Interviewer: The target is a DUF3883 domain-containing protein from Prevotella, or possibly one domain of it.

Target sequence: MLSVEDDGKTPRYIEVKTTTDSMNNPFYFSATEMRFSREHKEHYYLYRVYTLKQSGQQADVTLLHGSLEELSADPICYQAKVEL

Starting nanobody, numbered sequentially: EVQLVESGGGLVQPGGSLRLSCAASGVTISDYITGWFRQAPGKGREFVATHYEYGGYGRTNYADSVKGRFTISRDNAGNSVYLQMNSLRAEDTAVYYCLFIKIILPGGPRANLYWGQGTQVTVSS

Folding the sequences together gives this model.
């Protein structure tokens, strides 16, 4: 499942998020994924695969080009320690 | 003809483990996004895990409810996908479906899907 840019040779960095629901169903990604997308934003793509149907052989795909920072995201996990 | 056959389901006590397998024929598994979805009675299918390779690098995603307990893996030579399920809970009871997805880039924003027939996992004392 390798994809290239329109020049046929420059690789894309592809992240795939799937759901049986609509495109707007929330999905999760890590701080590492966020940083990587920032560093490589010109070649970073999120493939949102949605409307996965039980009886069908097709699903919808939306391609989002750029950094994940463009998304509306909330942190869901915090790491802490006590320092004395 | 593409065929996906799941196996490894069964009845297990809470805290137990099961390993699901999905054997593929008619496709080369490395060309696909592969994954597992599950469906509890009266509910829609929900995402469990995906695995795909891009440029020889494996990537995995998990639903929050299974992170740390479930591990997806695949064997390209054996054309199979696996789901190791540990620390099982009653809420994990469902039919588990293997799913293969191929994204069609030229010609539009579509993906081809292949679903397995499902394997029942029941977590009960």
């Amino acid at each position: 499942m390798l994809s290239v840019e329109d020049d046929g040779k420059t690789p894309r960095y592809i992240e795939v998020k799937t759901t049986t629901d609509s495109m707007n169903n929330p999905f999760y990604f890590s701080a590492t994924e966020m940083r990587f997308s920032r560093e490589h934003k010109e070649h970073y793509y999120l493939y949102r695969v949605y409307t996965l149907k039980q009886s069908g052989q097709q699903a919808d795909v939306t391609l989002l080009h750029g950094s994940l920072e463009e998304l509306s995201a909330d942190p869901i996990c915090y790491q802490a320690k006590v320092e004395l | 003809e593409v065929q996906l056959v799941e196996s490894g389901g069964g009845l297990v006590q809470p805290g137990g483990s099961l390993r699901l397998s999905c054997a593929a024929s008619g496709v080369t598994i490395s060309d696909y996004i592969t994954g597992w979805f599950r469906q509890a009675p009266g509910k829609g299918r929900e995402f469990v895990a995906t695995h795909y390779e891009y440029g020889g690098y494996g990537r995995t995603n998990y639903a929050d409810s299974v992170k740390g307990r479930f591990t997806i893996s695949r064997d390209n030579a054996g054309n199979s996908v696996y789901l190791q399920m540990n620390s099982l809970r009653a809420e994990d009871t469902a039919v588990y479906y293997c799913l293969f997805i191929k994204i069609i880039l030229p010609g539009g924003p579509r993906a081809n899907l292949y679903w397995g027939q499902g394997t029942q996992v029941t977590v009960s004392s």

All structures and binding effects here are computed predictions, not measurements.

Interviewer: What would you expect from N112H, in the binder's CDR3?

Designer: Expect roughly unchanged binding, so the start remains the reference. It has no reliable pose for comparison. The histidine rests against and hydrogen-bonds to target Q57, apparently to little benefit.

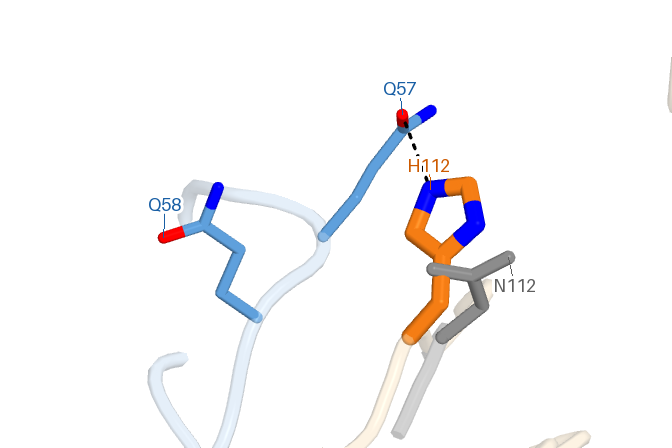
N112H near target Q57 and Q58, with the old side chain gray, the new one orange and target residues blue. Only one of the repeated predictions is pictured each time, with dashes for its possible hydrogen bonds; the description keeps to bonds found in a majority of the models.

Interviewer: Does binding rise after L113Q, next door?

Designer: Yes, it rises in the prediction, and this variant becomes the reference. Glutamine lies against target L52 and Q57 and hydrogen-bonds to the backbone of K53. Leucine's side chain cannot make that bond, which may help settle the pose.

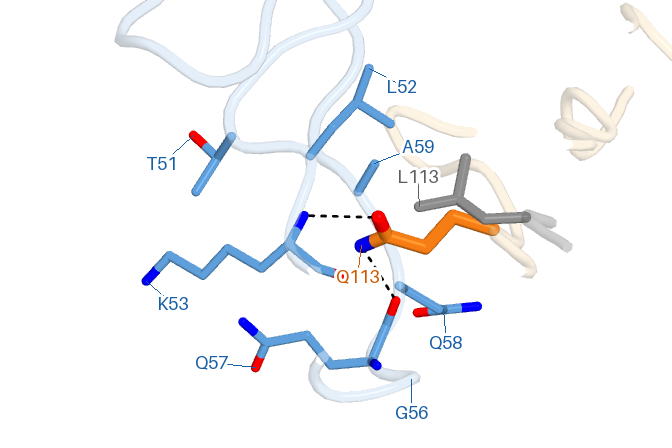
L113Q with target L52, K53 and Q57.

Interviewer: Would you expect Y54R, in CDR2, to help?

Designer: No, it should hinder engagement. Tyrosine leans on target L2 and I14, while arginine leaves no dependable pose. A charge probably suits those hydrophobic neighbors poorly.

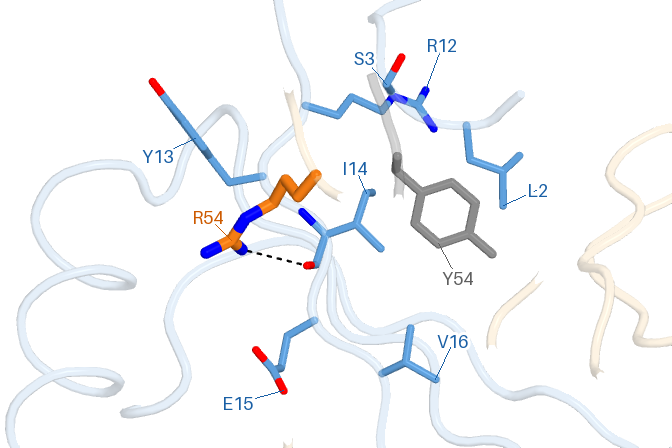
Y54R with target L2 and I14.

Interviewer: What about Y54F with L99I, in CDR3?

Designer: Expect stronger binding, and both replacements are kept. F54 still touches target L2 and I14, and I99 still touches target L52. Binder Y57 gains target I14 and F36, and binder R59 reaches E33, though binder W115 leaves T20. Shedding a hydroxyl may suit the greasy patch, but neither replacement is isolated.

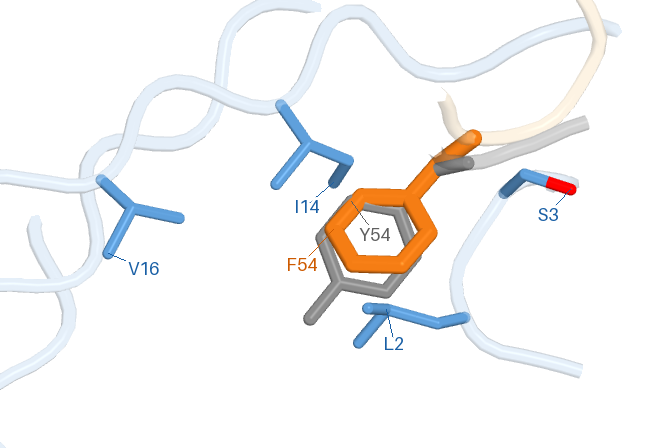
Y54F with target L2 and I14.

Interviewer: Does binding rise with N112D and Q113L?

Designer: No, it is predicted to fall. Binder position 112 only grazes the target either way. Leucine retains packing and a backbone bond to target Q57, but drops glutamine's bonds to the K53 and Q58 backbones. Binder R45 and G116 also lose their bonds to target Q54, suggesting a looser hold on this loop.

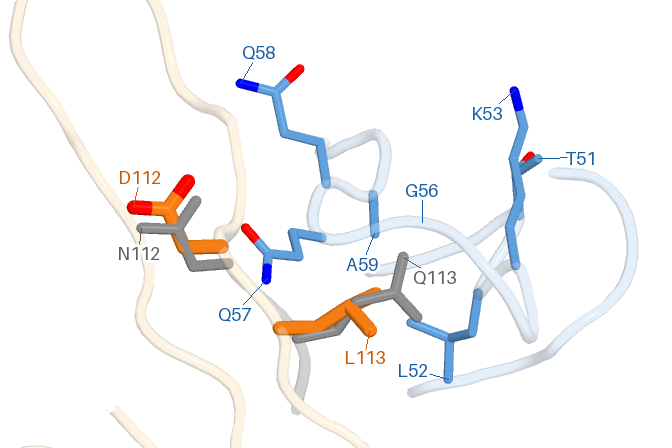
Q113L and N112D with target K53, Q57 and Q58.

Interviewer: Would I103K and N112Y, both in CDR3, help?

Designer: No, they should hinder engagement severely, and no convincing pose remains. Binder I103 normally sits against target L2 and Y47, where lysine could mean burying a charge. The bulky tyrosine may also contribute.

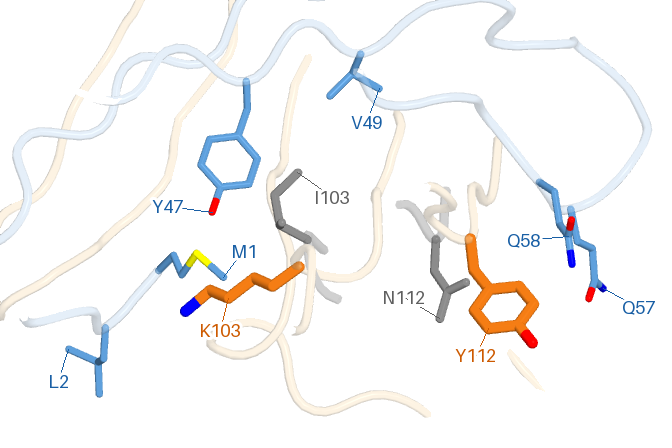
I103K and N112Y with target L2, Y47, Q57 and Q58.

Interviewer: What would you expect from G58V, in CDR2?

Designer: Expect about the same binding, so the reference stands. Neither residue touches the target consistently. Binder Y57 loses target I14 and F36, and binder R59 its packing on E33, without evident cost.

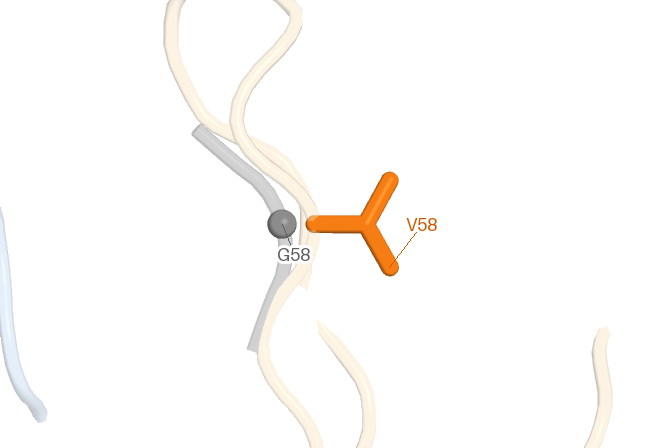
G58V, with no target residue close enough to draw.

Interviewer: Does binding rise after F54Q and I103Y?

Designer: No, predicted binding falls sharply and the pose becomes uncertain. Both original residues touch target L2, with F54 also covering I14 and I103 covering Y47. Glutamine may be too polar or tyrosine too large.

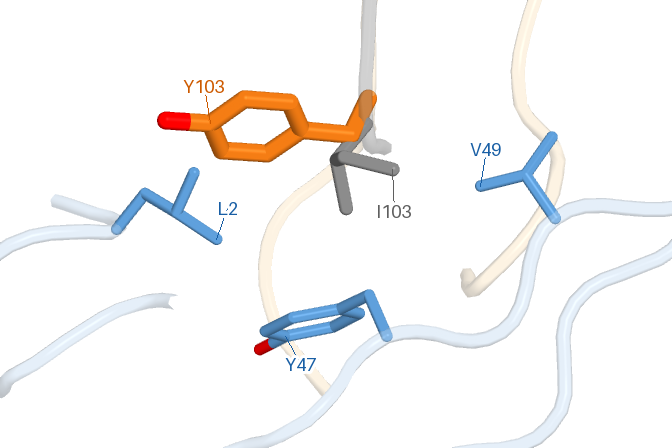
I103Y laid onto the earlier design's pose, with target L2, Y47 and V49.

Interviewer: Would I33L in CDR1 help, along with P109F, N112S and Q113Y in CDR3?

Designer: No, engagement should be far poorer, with no trustworthy pose. The set disturbs binder I33 on target V16, binder P109 on target Y47 and V61, and glutamine's hydrogen bonds. Losing proline's rigidity might matter too, but blame cannot be assigned.

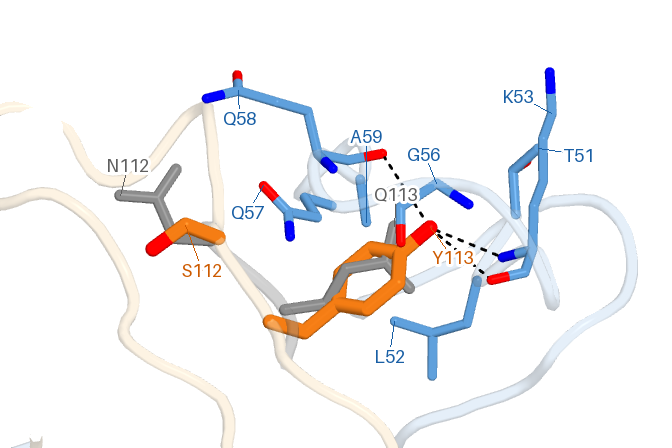
Q113Y and N112S with target K53, Q57 and Q58.

Interviewer: And I33M, P109Y and Q113L, with Y52F in CDR2?

Designer: Expect much weaker binding, again without a settled pose. Three of the same sites change, and phenylalanine removes the hydroxyl of binder Y52, a residue that hydrogen-bonds to target E15 and the I14 and V16 backbones. Any of the four could contribute.

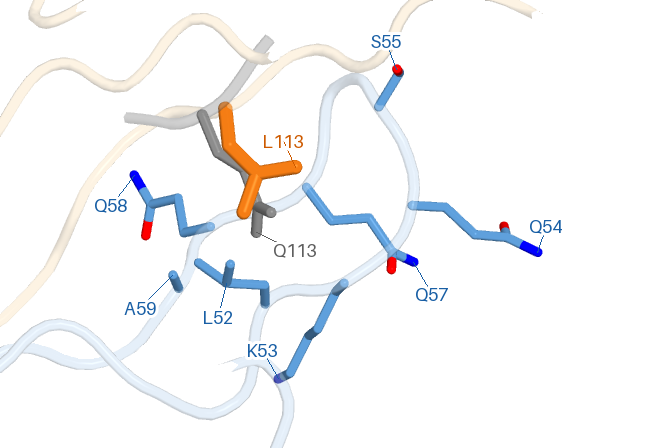
Q113L with target L52, K53 and Q58.

Interviewer: Does binding rise with Y57Q, in CDR2?

Designer: No, it falls in the model. The tyrosine ring covers target Y13, I14 and F36, whereas glutamine finds no lasting contact. Binder R59 also loses its salt bridge to target E33. In this setting, the ring seems to support both interactions.

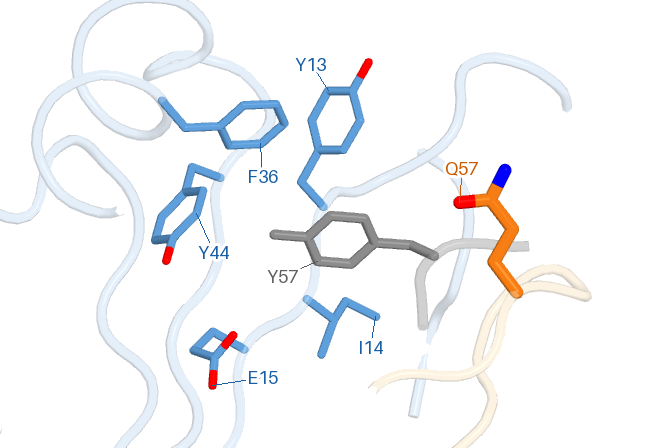
Y57Q with target Y13, I14 and F36.

Interviewer: Would Y32F in CDR1 and I101L in CDR3 help?

Designer: No, predicted engagement seems unaffected, and neither is adopted here. Binder position 32 has no regular partner, and leucine meets target L52 as isoleucine does. Binder N112 gains a hydrogen bond to target Q58, while binder W115 loses one to the K53 backbone.

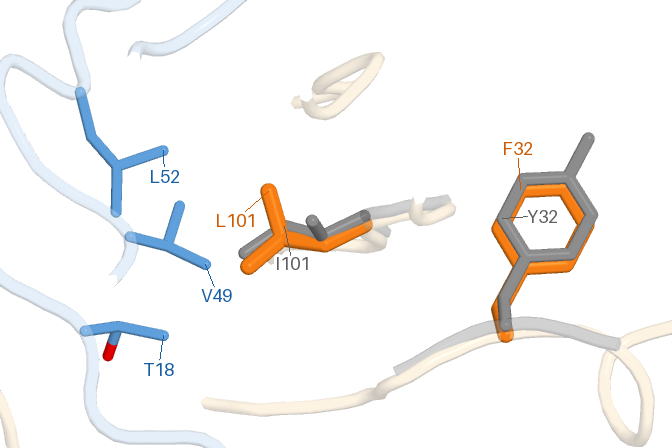
I101L and Y32F with target T18, V49 and L52.

Interviewer: What would you expect from Y52S and I101L, plus L105Y and N112L in CDR3?

Designer: Expect stronger binding, and all four enter the reference. Serine gives up tyrosine's hydrogen bonds and only brushes target V16. However, binder R59 now lies against target E15, and framework N61 bonds to the V16 backbone and touches K17, so the smaller residue may let others approach this strand.

Binder L112 packs against target Q58, which asparagine hardly reaches. Binder Y105 keeps target L2 but loses Y47, and L101 stays on target L52. The credit belongs to the set.

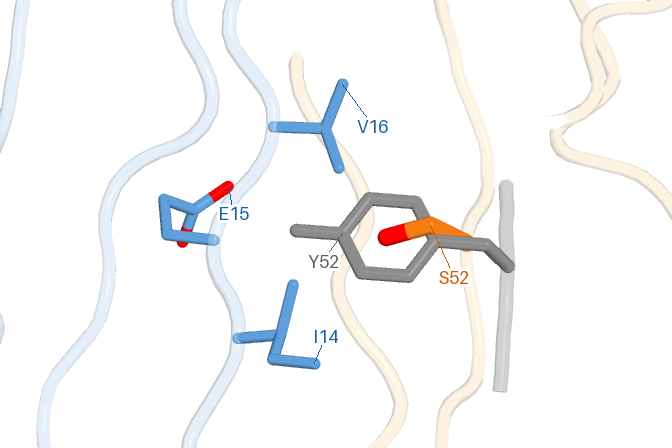
Y52S with target I14, E15 and V16.

Interviewer: Does binding rise after F54Y, Y57S, L112D and Q113L?

Designer: No, the prediction drops steeply. Binder Y54 keeps target I14 but loses L2, serine abandons the Y13, I14 and F36 patch, and binder R59 loses its E33 salt bridge. Aspartate trades packing for a hydrogen bond to target Q58, while leucine forfeits glutamine's side-chain bonds. The losses probably add up.

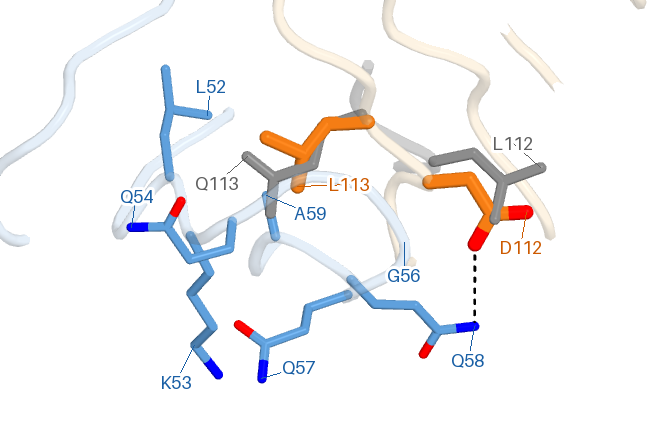
Q113L and L112D with target K53, G56, Q57 and Q58.

Interviewer: Would just F54Y and L112V help?

Designer: No, they should hinder engagement greatly. Tyrosine again misses target L2, and the shorter valine only skims target Q57 and Q58. Binder Y57 also slips off I14 and F36, and binder R59 loses packing on E15. Small changes seem to unsettle the fit, though their shares are unknown.

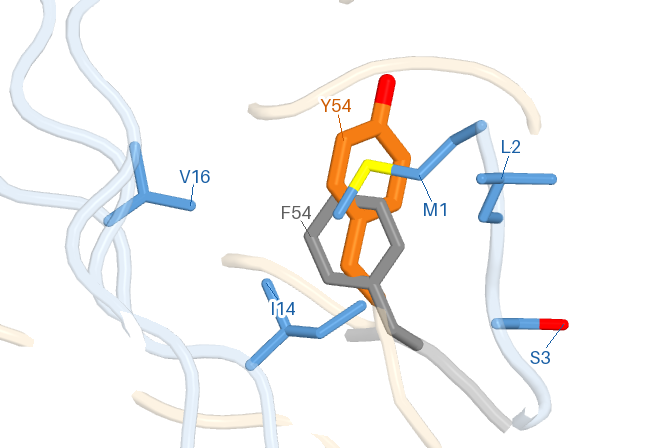
F54Y with target L2 and I14.

Interviewer: What would you expect from Y57Q and G58V together?

Designer: Expect little change, leaving the reference in place. Valine makes no stable contact, but this time glutamine touches target Y13 and bonds to the R12 backbone. Binder R59 swaps its E33 salt bridge for a bond to the target I14 backbone. These gains may compensate, so the ring's value seems to depend on context.

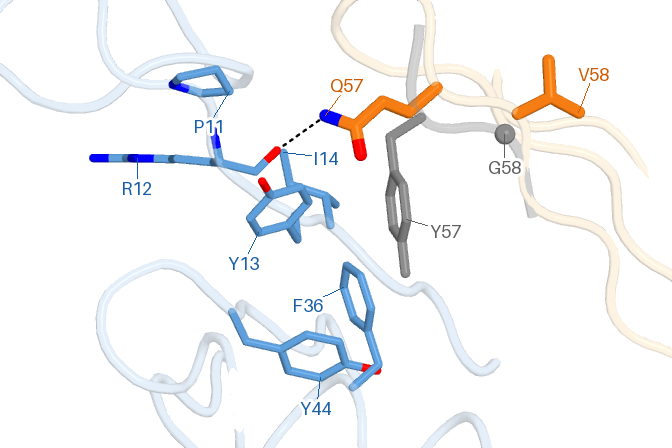
Y57Q and G58V with target R12, Y13, I14 and F36.

Interviewer: Does binding rise with Y32F alone?

Designer: No, the prediction stays flat, and the reference is kept. Neither ring engages the target steadily, and added packing of binder Q113 on target Q58 makes no clear difference.

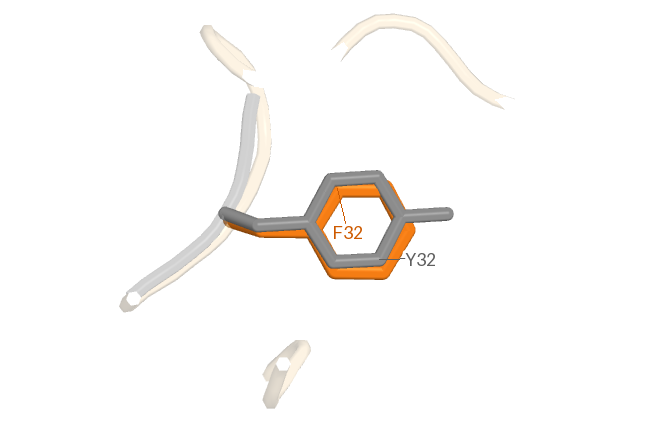
Y32F, with no target residue near enough to show.

Interviewer: Which design comes out best?

Designer: The one carrying Y52S, Y54F, L99I, I101L, L105Y, N112L and L113Q. It is predicted to bind far better than the start, with moderate confidence in its interface.

Final sequence: EVQLVESGGGLVQPGGSLRLSCAASGVTISDYITGWFRQAPGKGREFVATHSEFGGYGRTNYADSVKGRFTISRDNAGNSVYLQMNSLRAEDTAVYYCIFLKIIYPGGPRALQYWGQGTQVTVSS

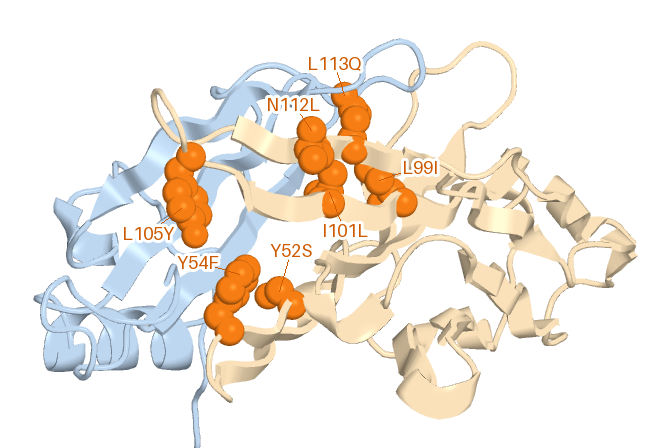
The final complex, target pale blue and binder pale orange, with side chains that differ from the start as orange spheres.

Interviewer: What does this target want from a binder?

Designer: The predictions favor hydrophobic cover in two places: binder F54, I103 and Y105 around target L2, and binder F37, I99, L101 and W115 around target L52. They also favor polar partners for exposed backbone, most clearly glutamine at binder 113 against the target's K53 to Q58 loop. Leucine at 112 and serine at 52 are supported only as part of a set.

In the best model, binder Y57 covers target Y13, I14 and F36, binder R59 pairs with E15 and E33, and framework R45 and N61 add hydrogen bonds. The predictions argue against arginine at binder 54 and leucine at 113. More tentatively, they disfavor charge or bulk at 103 and changing I33 and P109 together, while the replacements tried at 32 and 58 offer little.